# Substitutions in a minibinder against GDP-mannose pyrophosphatase

The target is GDP-mannose pyrophosphatase.

Target sequence: MTPTTPPTDFDPQHNPWQTMSSEPKYQNPWIRVREDQVINPKGGPGIYGVVSMRNKAIGIVPVDAEGNTWLVGQYRYTLGEYSWEIPMGGGPVELDILESAQRELREETGLLAARWTRIARLHTSNSVTDEEGFVFLAEDLTQADWEPEETEDLRLWKLPLAQAVALALDDTITDAISVAGLLKAERVLAGRG

Starting binder: DDDDDDDEAWDEKQRRIIEEIIEQGEKVEELAEAGDPDFEIAFGKLMFLILYANYVFKSRRFR

Backbone model:
């Protein structure tokens, strides 16, 4: 396939917005809200409201030497469905995202990993928020001294990565970070020749 | 002219949406501090308001 080039009649590094001032409006443990006084790209003065999340979304695709991965299953009340997802959780924005990923992997699966690769950076709500999500590939796995407790409705599923990818491809897995993480993990591993 | 494209009308719409988010955030915080079981519903409403706001903001074009 021949690559194409993006349009070249503009400079994507030029920011057409001007921020004249920023005012904090509200915060709680989950969000911060500010109102910026701006000049918009048309040259008009105005405001821009921004919601900042106080946590980054962090997903982990653990892969062992046999090519297995782990999904966490739970019934998602809001969906009315059982949902298989990669291990994930919030990482406070003030903390190192890799350390948060390591903590979440251990807490959700009981796994430790010696090799970490950041494989995705994602924005899910980039017009009113500055939210960021990240996915790590975690390799060279070992079991911690304990295993996470499962309940009747909270399950851990060890399966071949290829099977998990197939579940993402056929819409059985619908969590966006899980879909992106699984597909990118497969591509990254395939490229290591 | 489309009033939805007016910069002054857009600023006013932004403020209404942002104020709803702030109000819901305050309710979420109050319920969390009280240990109230309605916290999860209120948090879901907050996330929905933010998602809705994103679609509204995303559709705004400046040409």
């Amino acid at each position: 396939m021949t690559p194409t080039t993006p349009p070249t009649d503009f400079d994507p590094q030029h920011n057409p917005w001007q921020t004249m001032s920023s005012e904090p409006k509200y915060q709680n443990p989950w969000i911060r809200v500010r109102e910026d006084q701006v000049i918009n790209p048309k040259g008009g003065p105005g405001i821009y409201g921004v919601v900042s999340m106080r946590n980054k979304a962090i997903g982990i695709v653990p892969v062992d030497a046999e090519g297995n991965t782990w999904l966490v299953g739970q019934y998602r009340y809001t969906l009315g469905e059982y949902s298989w997802e990669i291990p994930m959780g919030g990482g406070p924005v003030e903390l190192d995202i890799l350390e948060s990923a390591q903590r979440e992997l251990r807490e959700e699966t009981g796994l430790l990993a010696a090799r970490w690769t950041r494989i995705a950076r994602l924005h899910t709500s980039n017009s009113v928020t500055d939210e960021e999500g990240f996915v790590f590939l975690a390799e060279d796995l070992t079991q911690a001294d304990w295993e996470p407790e499962e309940t009747e409705d909270l399950r851990l599923w060890k399966l071949p990565l290829a099977q998990a990818v197939a579940l993402a491809l056929d819409d059985t897995i619908t969590d966006a970070i899980s879909v992106a993480g699984l597909l990118k993990a497969e591509r990254v591993l395939a490229g290591r020749g | 002219d489309d009033d939805d494209d007016d910069d002054e009308a857009w600023d006013e719409k932004q403020r209404r949406i942002i104020e709803e988010i702030i109000e819901q955030g305050e309710k979420v915080e109050e319920l969390a501090e009280a240990g109230d079981p309605d916290f999860e519903i209120a948090f879901g409403k907050l996330m929905f308001l933010i998602l809705y706001a994103n679609y509204v903001f995303k559709s705004r074009r400046f040409r």

All structures and binding effects described here come from computation, not from measurement.

## Design 1

With Gln14Val, Ile22Met and Leu46Met in the binder, interaction with the target is predicted to be disfavoured relative to the template (the best design so far, here the starting binder). The variant cannot be placed reliably. Valine cannot reproduce the side-chain hydrogen bonds from Gln14 to the backbone of target Ile47 and Gly49, and flexible methionines may fit less snugly against target Tyr26, Val33 and Ile31.

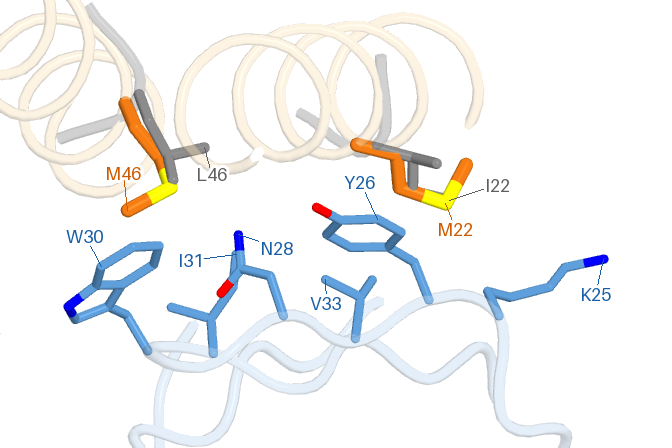
Ile22Met and Leu46Met near target Tyr26, Ile31 and Val33, with old side chains gray, new ones orange and target residues blue. Each close-up shows one of several predicted models, with close polar atoms joined by dashes; a bond that most other predictions lack is treated as absent in the text.

## Design 2

Introducing Glu26Leu, Lys58Gln and Phe62Met gives a decline in predicted binding. Leu26 retains the contacts with target Tyr26, but Gln58 loses the hydrogen bond to target Asn126. Met62 leaves the patch formed by target Trp17, Asn40 and Pro41, which may prefer a flat aromatic ring.

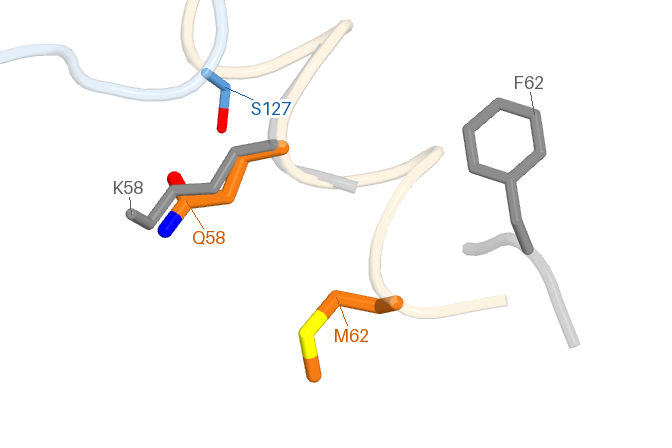
Phe62Met and Lys58Gln with target Ser127, the old binder superimposed on the new pose.

## Design 3

The Phe43Leu, Leu46Ile and Phe57Ser variant is expected to bind far more weakly than the template. No dependable complex emerges. In the template, Phe43 rests on target Trp30, and Phe57 covers target Tyr48, Ser127 and Val128, so removing both rings probably sacrifices substantial buried surface.

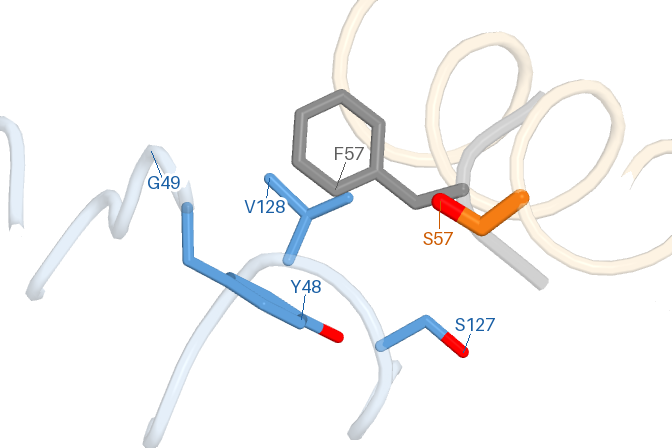
Phe57Ser beside target Tyr48, Gly49, Ser127 and Val128.

## Design 4

In the model, Gln14Met, Glu26Lys and Asn54Asp leave the binder about as sticky toward the target as before. Met14 gives up hydrogen bonds to the target backbone but adds packing against target Tyr48, while Lys26 still contacts target Tyr26. Asp54 gains a hydrogen bond to target Ser125. Gains and losses may cancel, and the template is unchanged.

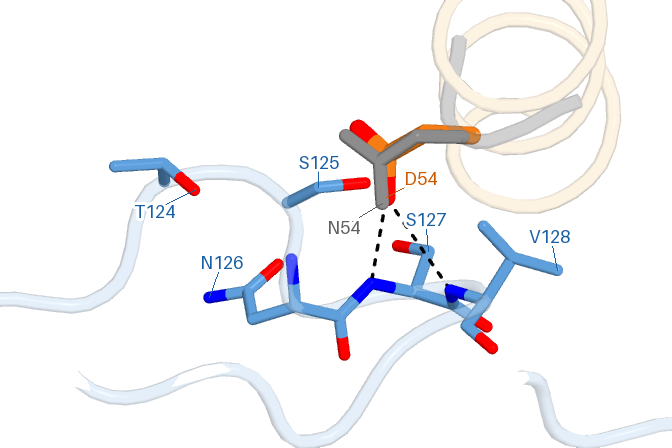
Asn54Asp beside the target loop from Thr124 to Val128.

## Design 5

Under Ile18Val, Asn54Val and Arg63Glu, the computed interaction is strongly disfavoured, and the binding geometry is uncertain. The template's Asn54 hydrogen-bonds to the backbone of target Asn126, Ser127 and Val128. Valine has no polar side-chain group to offer this loop, a plausible cost alongside the shortening of binder Ile18 over target Gly49.

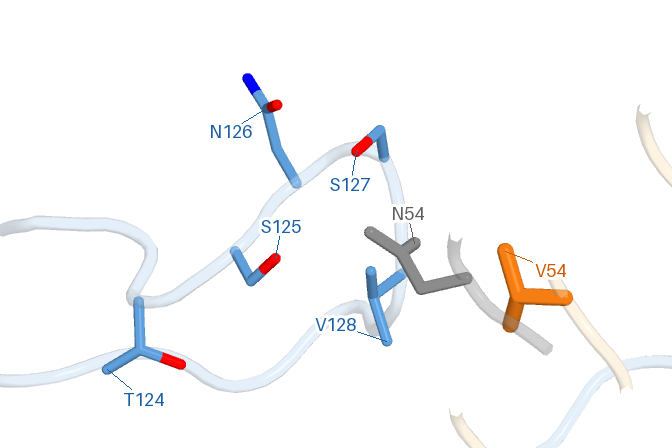
Asn54Val with target Ser125, Asn126, Ser127 and Val128.

## Design 6

Combining Glu26Tyr, Leu46Glu and Phe62Glu produces a steep decline in predicted binding. Without a trustworthy structure, the explanation rests on the template, where Leu46 meets target Ile31 and Phe62 meets target Trp17 and Pro41. Burying carboxylates against these nonpolar surfaces is likely to be costly.

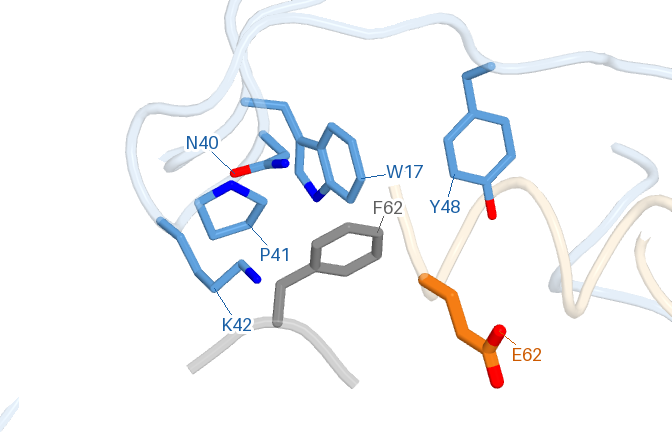
Phe62Glu overlaid on the template pose, near target Trp17, Asn40, Pro41 and Lys42.

## Design 7

The Ile22Phe and Lys58His variant is predicted to bind much more weakly than the template, and its placement is unresolved. Phenylalanine may be too bulky for the space Ile22 occupies against target Tyr26 and Val33. The shorter histidine may also fail to reach target Asn126.

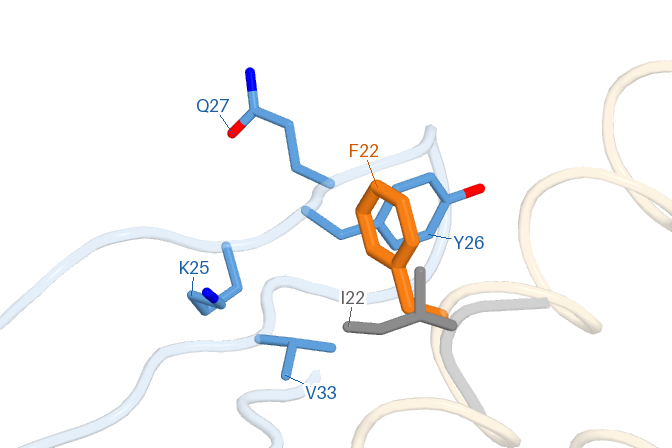
Ile22Phe overlaid on the template pose, near target Tyr26 and Val33.

## Design 8

Arg15Gln, Glu29Gln and Ala53Leu render the modelled binder far less adherent, with no reliable bound arrangement. Neutral Gln15 cannot preserve the salt bridge to target Glu35, and Leu53 may crowd target Val128. Gln29 could in principle keep the hydrogen bond to target Tyr26, so its role is unclear.

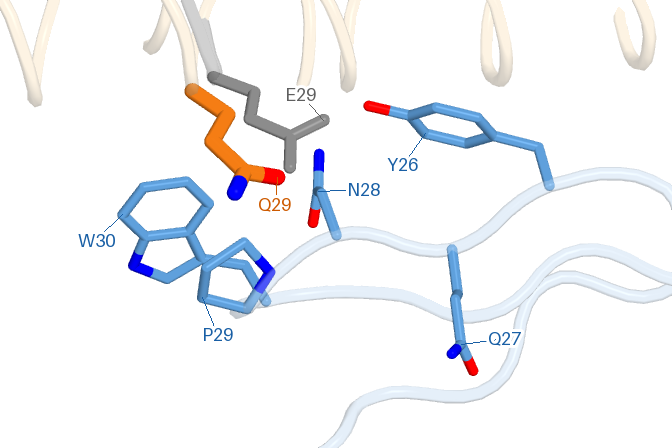
Glu29Gln overlaid on the template pose, near target Tyr26, Asn28 and Pro29.

## Design 9

With Gln14Val and Glu29Phe, interaction is predicted to be heavily disfavoured. The new contacts cannot be assigned, but both substitutions remove hydrogen-bonding side chains. The target's Tyr26 and its backbone at Ile47 and Gly49 are probably left without their polar partners.

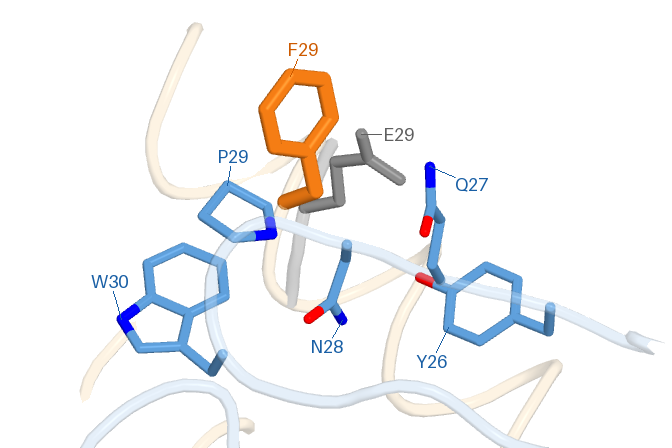
Glu29Phe overlaid on the template pose, beside target Tyr26 through Trp30.

## Design 10

Introducing Phe57Trp and Arg60Met gives an improvement in predicted binding. Trp57 keeps the packing against target Tyr48, Ser127 and Val128 and also reaches target Gly49, hydrogen-bonding to its backbone, as an indole NH can and a phenyl ring cannot. Met60 makes no persistent contact but removes a positive charge near target Lys42. Either change may contribute, and both enter the template.

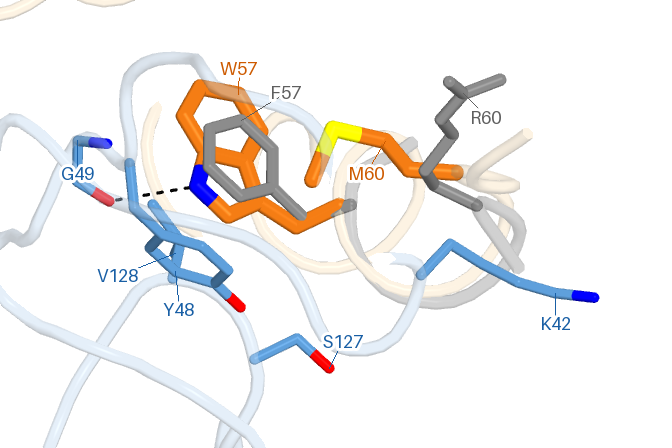
Phe57Trp and Arg60Met with target Lys42, Tyr48, Gly49, Ser127 and Val128.

## Design 11

The Arg15Met, Ala32Ser and Ala53Tyr variant is expected to bind far more weakly than the new template. No credible pose results. Likely costs include loss of the salt bridge to target Glu35, a polar serine against target Trp30, and a large ring where alanine fits against target Val128.

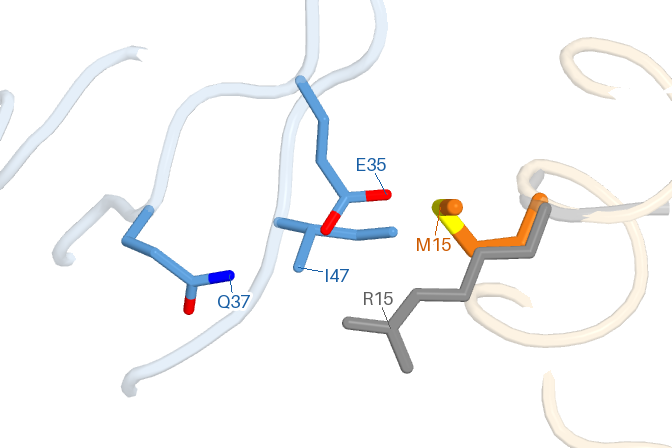
Arg15Met overlaid on the template pose, near target Glu35, Gln37 and Ile47.

## Design 12

Val28Trp and Phe62Ile make the binder much less sticky in the prediction. Trp28 extends from target Trp30 onto Asn28 and Pro29, but binder Gly25 loses its hydrogen bond to target Asn28, and binder Ile21 and Glu29 lose packing. The larger ring may displace its neighbours. Ile62 also fails to hold target Trp17, Asn40 and Lys42.

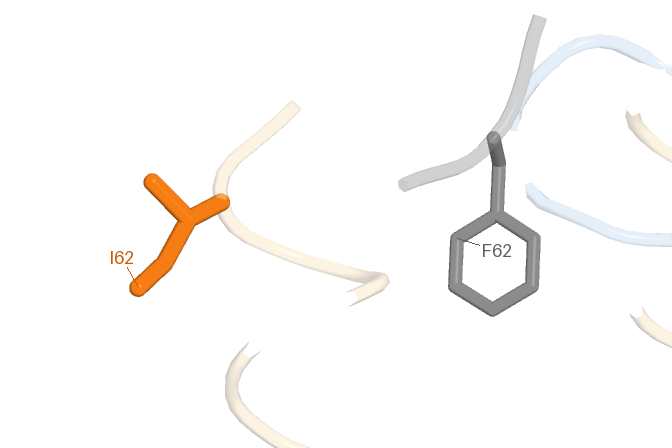
Phe62Ile, with the old binder superimposed on the new pose and no target residue near enough to draw.

## Design 13

Under Asp3Glu, Phe48Gln and Asn54Asp, interaction is predicted to be favoured. Binder positions 3 and 48 make no lasting target contact before or after. Asp54 releases target Val128 but hydrogen-bonds to target Ser125 and Ser127, whose hydroxyls suit a carboxylate. Binder Ile18, Ile41 and Met60 gain packing against target Gly49, Tyr77 and Tyr48, respectively. Asn54Asp also appears in design 4 without a net gain, so its effect may depend on context. All three substitutions join the template.

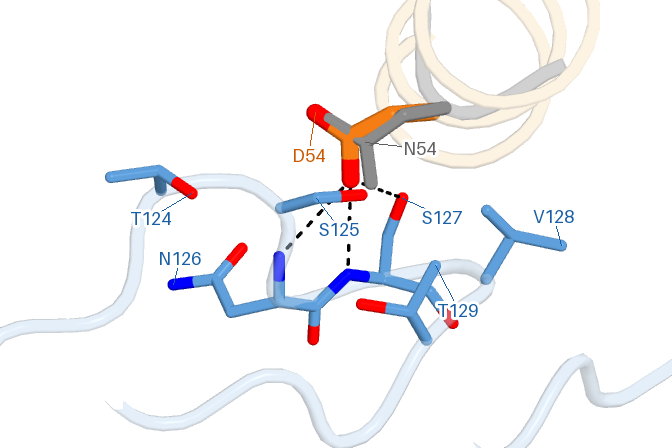
Asn54Asp beside the target loop from Thr124 to Thr129.

## Design 14

Adding Asp11Leu, Glu40Gln and Gly44Ala brings a large decline in computed binding. Leu11 still lies against target Gly46 and Ile47 but loses the hydrogen bond to the latter's backbone. Gln40 disengages from target Tyr77, while Ala44, like the glycine before it, only grazes target Thr78. The losses at binder positions 11 and 40 are the likelier causes.

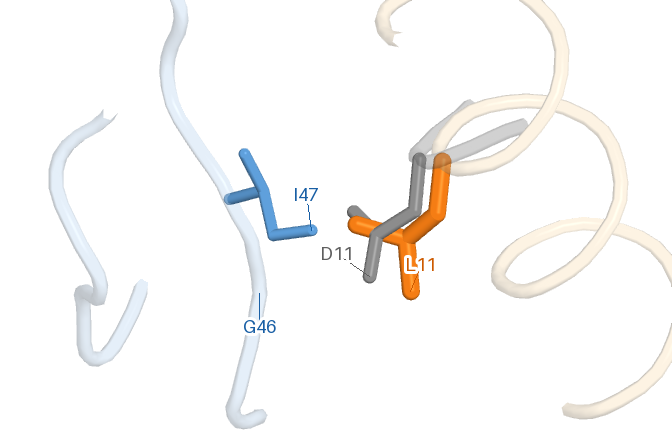
Asp11Leu beside target Gly46 and Ile47.

## Design 15

The Gln14Lys, Gly25Arg and Phe43Met variant is predicted to bind far more weakly than the template and has no well-defined pose. The backbone of binder Gly25 hydrogen-bonds to target Tyr26 and Asn28, an approach probably too close for arginine. Lysine also lacks glutamine's hydrogen-bond acceptor, and methionine offers target Trp30 no ring.

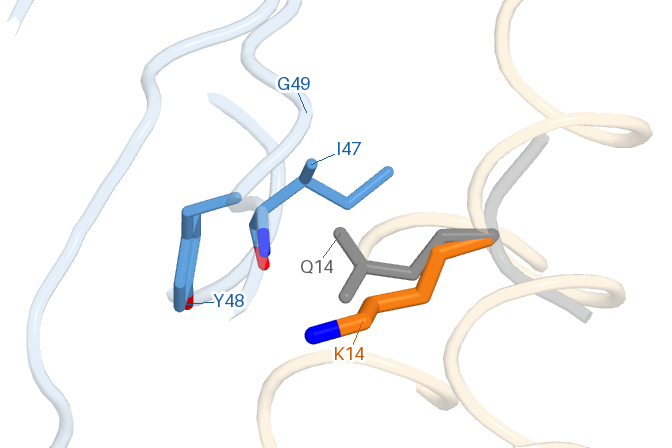
Gln14Lys overlaid on the template pose, near target Ile47, Tyr48 and Gly49.

## Design 16

Arg15Val, Ile50Val and Phe62Arg loosen the binder's modelled hold on the target. Val15 forfeits the salt bridge to target Glu35, and Val50 contacts target Thr129 in place of Val51. Arg62 leaves the patch around target Trp17, perhaps partly through repulsion from target Lys42.

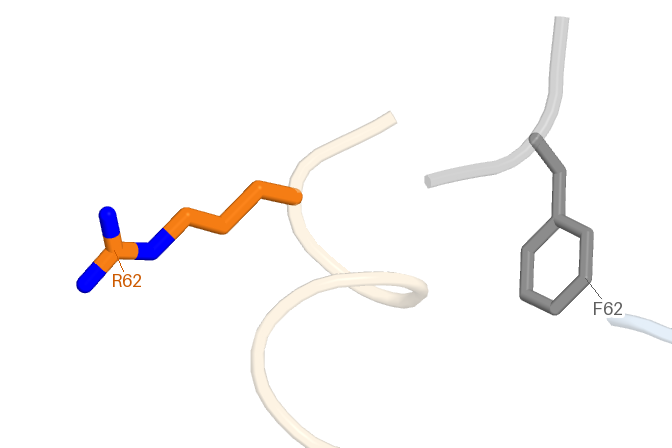
Phe62Arg, with the old binder superimposed on the new pose and no target residue within drawing range.

## Design 17

With Gln14Glu, Phe43Leu and Lys58Arg, the predicted interaction is strongly disfavoured. Glu14 keeps the hydrogen bond to the backbone of target Gly49 but loses that to Ile47, consistent with removal of the amide donor. Leu43 still touches target Trp30, while binder Asp54 loses its hydrogen bond to target Ser125. New links from binder Arg58 and Glu3 to target Asn126 and Lys42, respectively, apparently do not compensate.

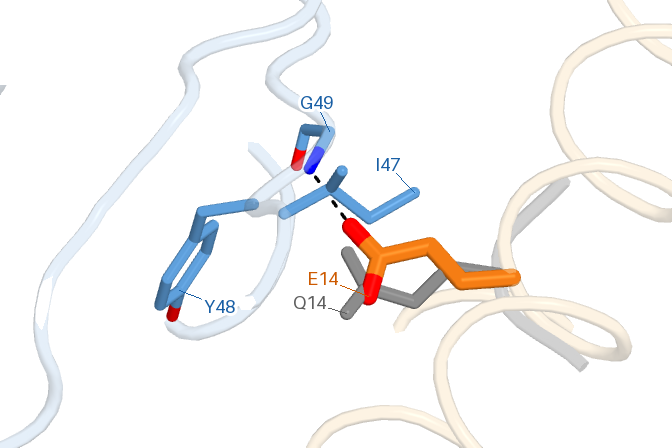
Gln14Glu beside target Ile47, Tyr48 and Gly49.

## Design 18

Introducing Arg15Lys, Phe39Trp and Leu46Ile yields a sharp decline in expected binding. Lys15 preserves the salt bridge to target Glu35 and Trp39 stays on target Trp30, but Ile46 scarcely reaches target Ile31. Packing against target Pro29, Tyr77 and Ser125 is also lost elsewhere. These modest shifts do not fully explain so large a decline.

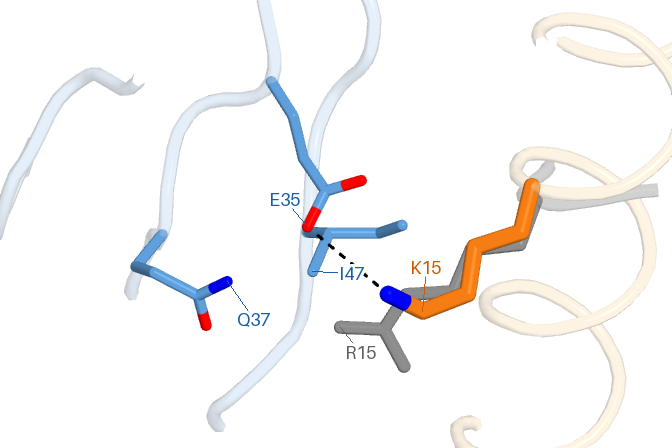
Arg15Lys beside target Glu35, Gln37 and Ile47.

## Overall best design

Design 13 is the best overall and is predicted to bind far better than the starting binder, with a confidently modelled interface. It carries Asp3Glu, Phe48Gln, Asn54Asp, Phe57Trp and Arg60Met.

Final sequence: DDEDDDDEAWDEKQRRIIEEIIEQGEKVEELAEAGDPDFEIAFGKLMQLILYADYVWKSMRFR

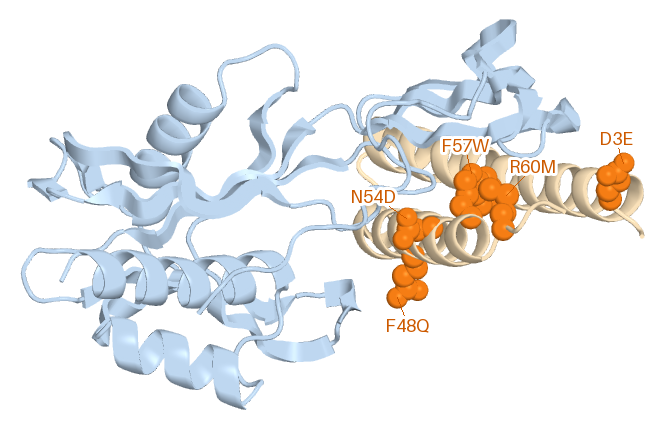
The final complex, with the target pale blue, the binder pale orange and the side chains that differ from the start as orange spheres.

## What the predictions favour

Every design combines substitutions, so preferences at single positions are inferences. On the binder's first helix, the predictions favour polar Asp11 and Gln14 against the target backbone around Ile47, Arg15 opposite target Glu35, and Glu29 beside target Tyr26. Binder isoleucines 18, 21 and 22 supply nonpolar packing, while compact Gly25, Val28 and Ala32 allow a close approach to the target between Tyr26 and Trp30.

On the second helix and tail, they favour Phe39 and Phe43 against target Trp30, Leu46 against target Ile31, and Glu40 and Ile41 against target Tyr77. The target loop from Ser125 to Val128 suits a small Ala53 and a hydrogen-bonding Asp54 in the binder. Binder Trp57 both packs and bonds at target Gly49, followed by an uncharged residue at 60 and an aromatic Phe62 against target Trp17.

The predictions argue against adding bulk at binder positions 22, 25, 28 and 53, placing charge at 46 or 62, and trading the polar side chains at 11, 15, 29 and 54 for nonpolar ones.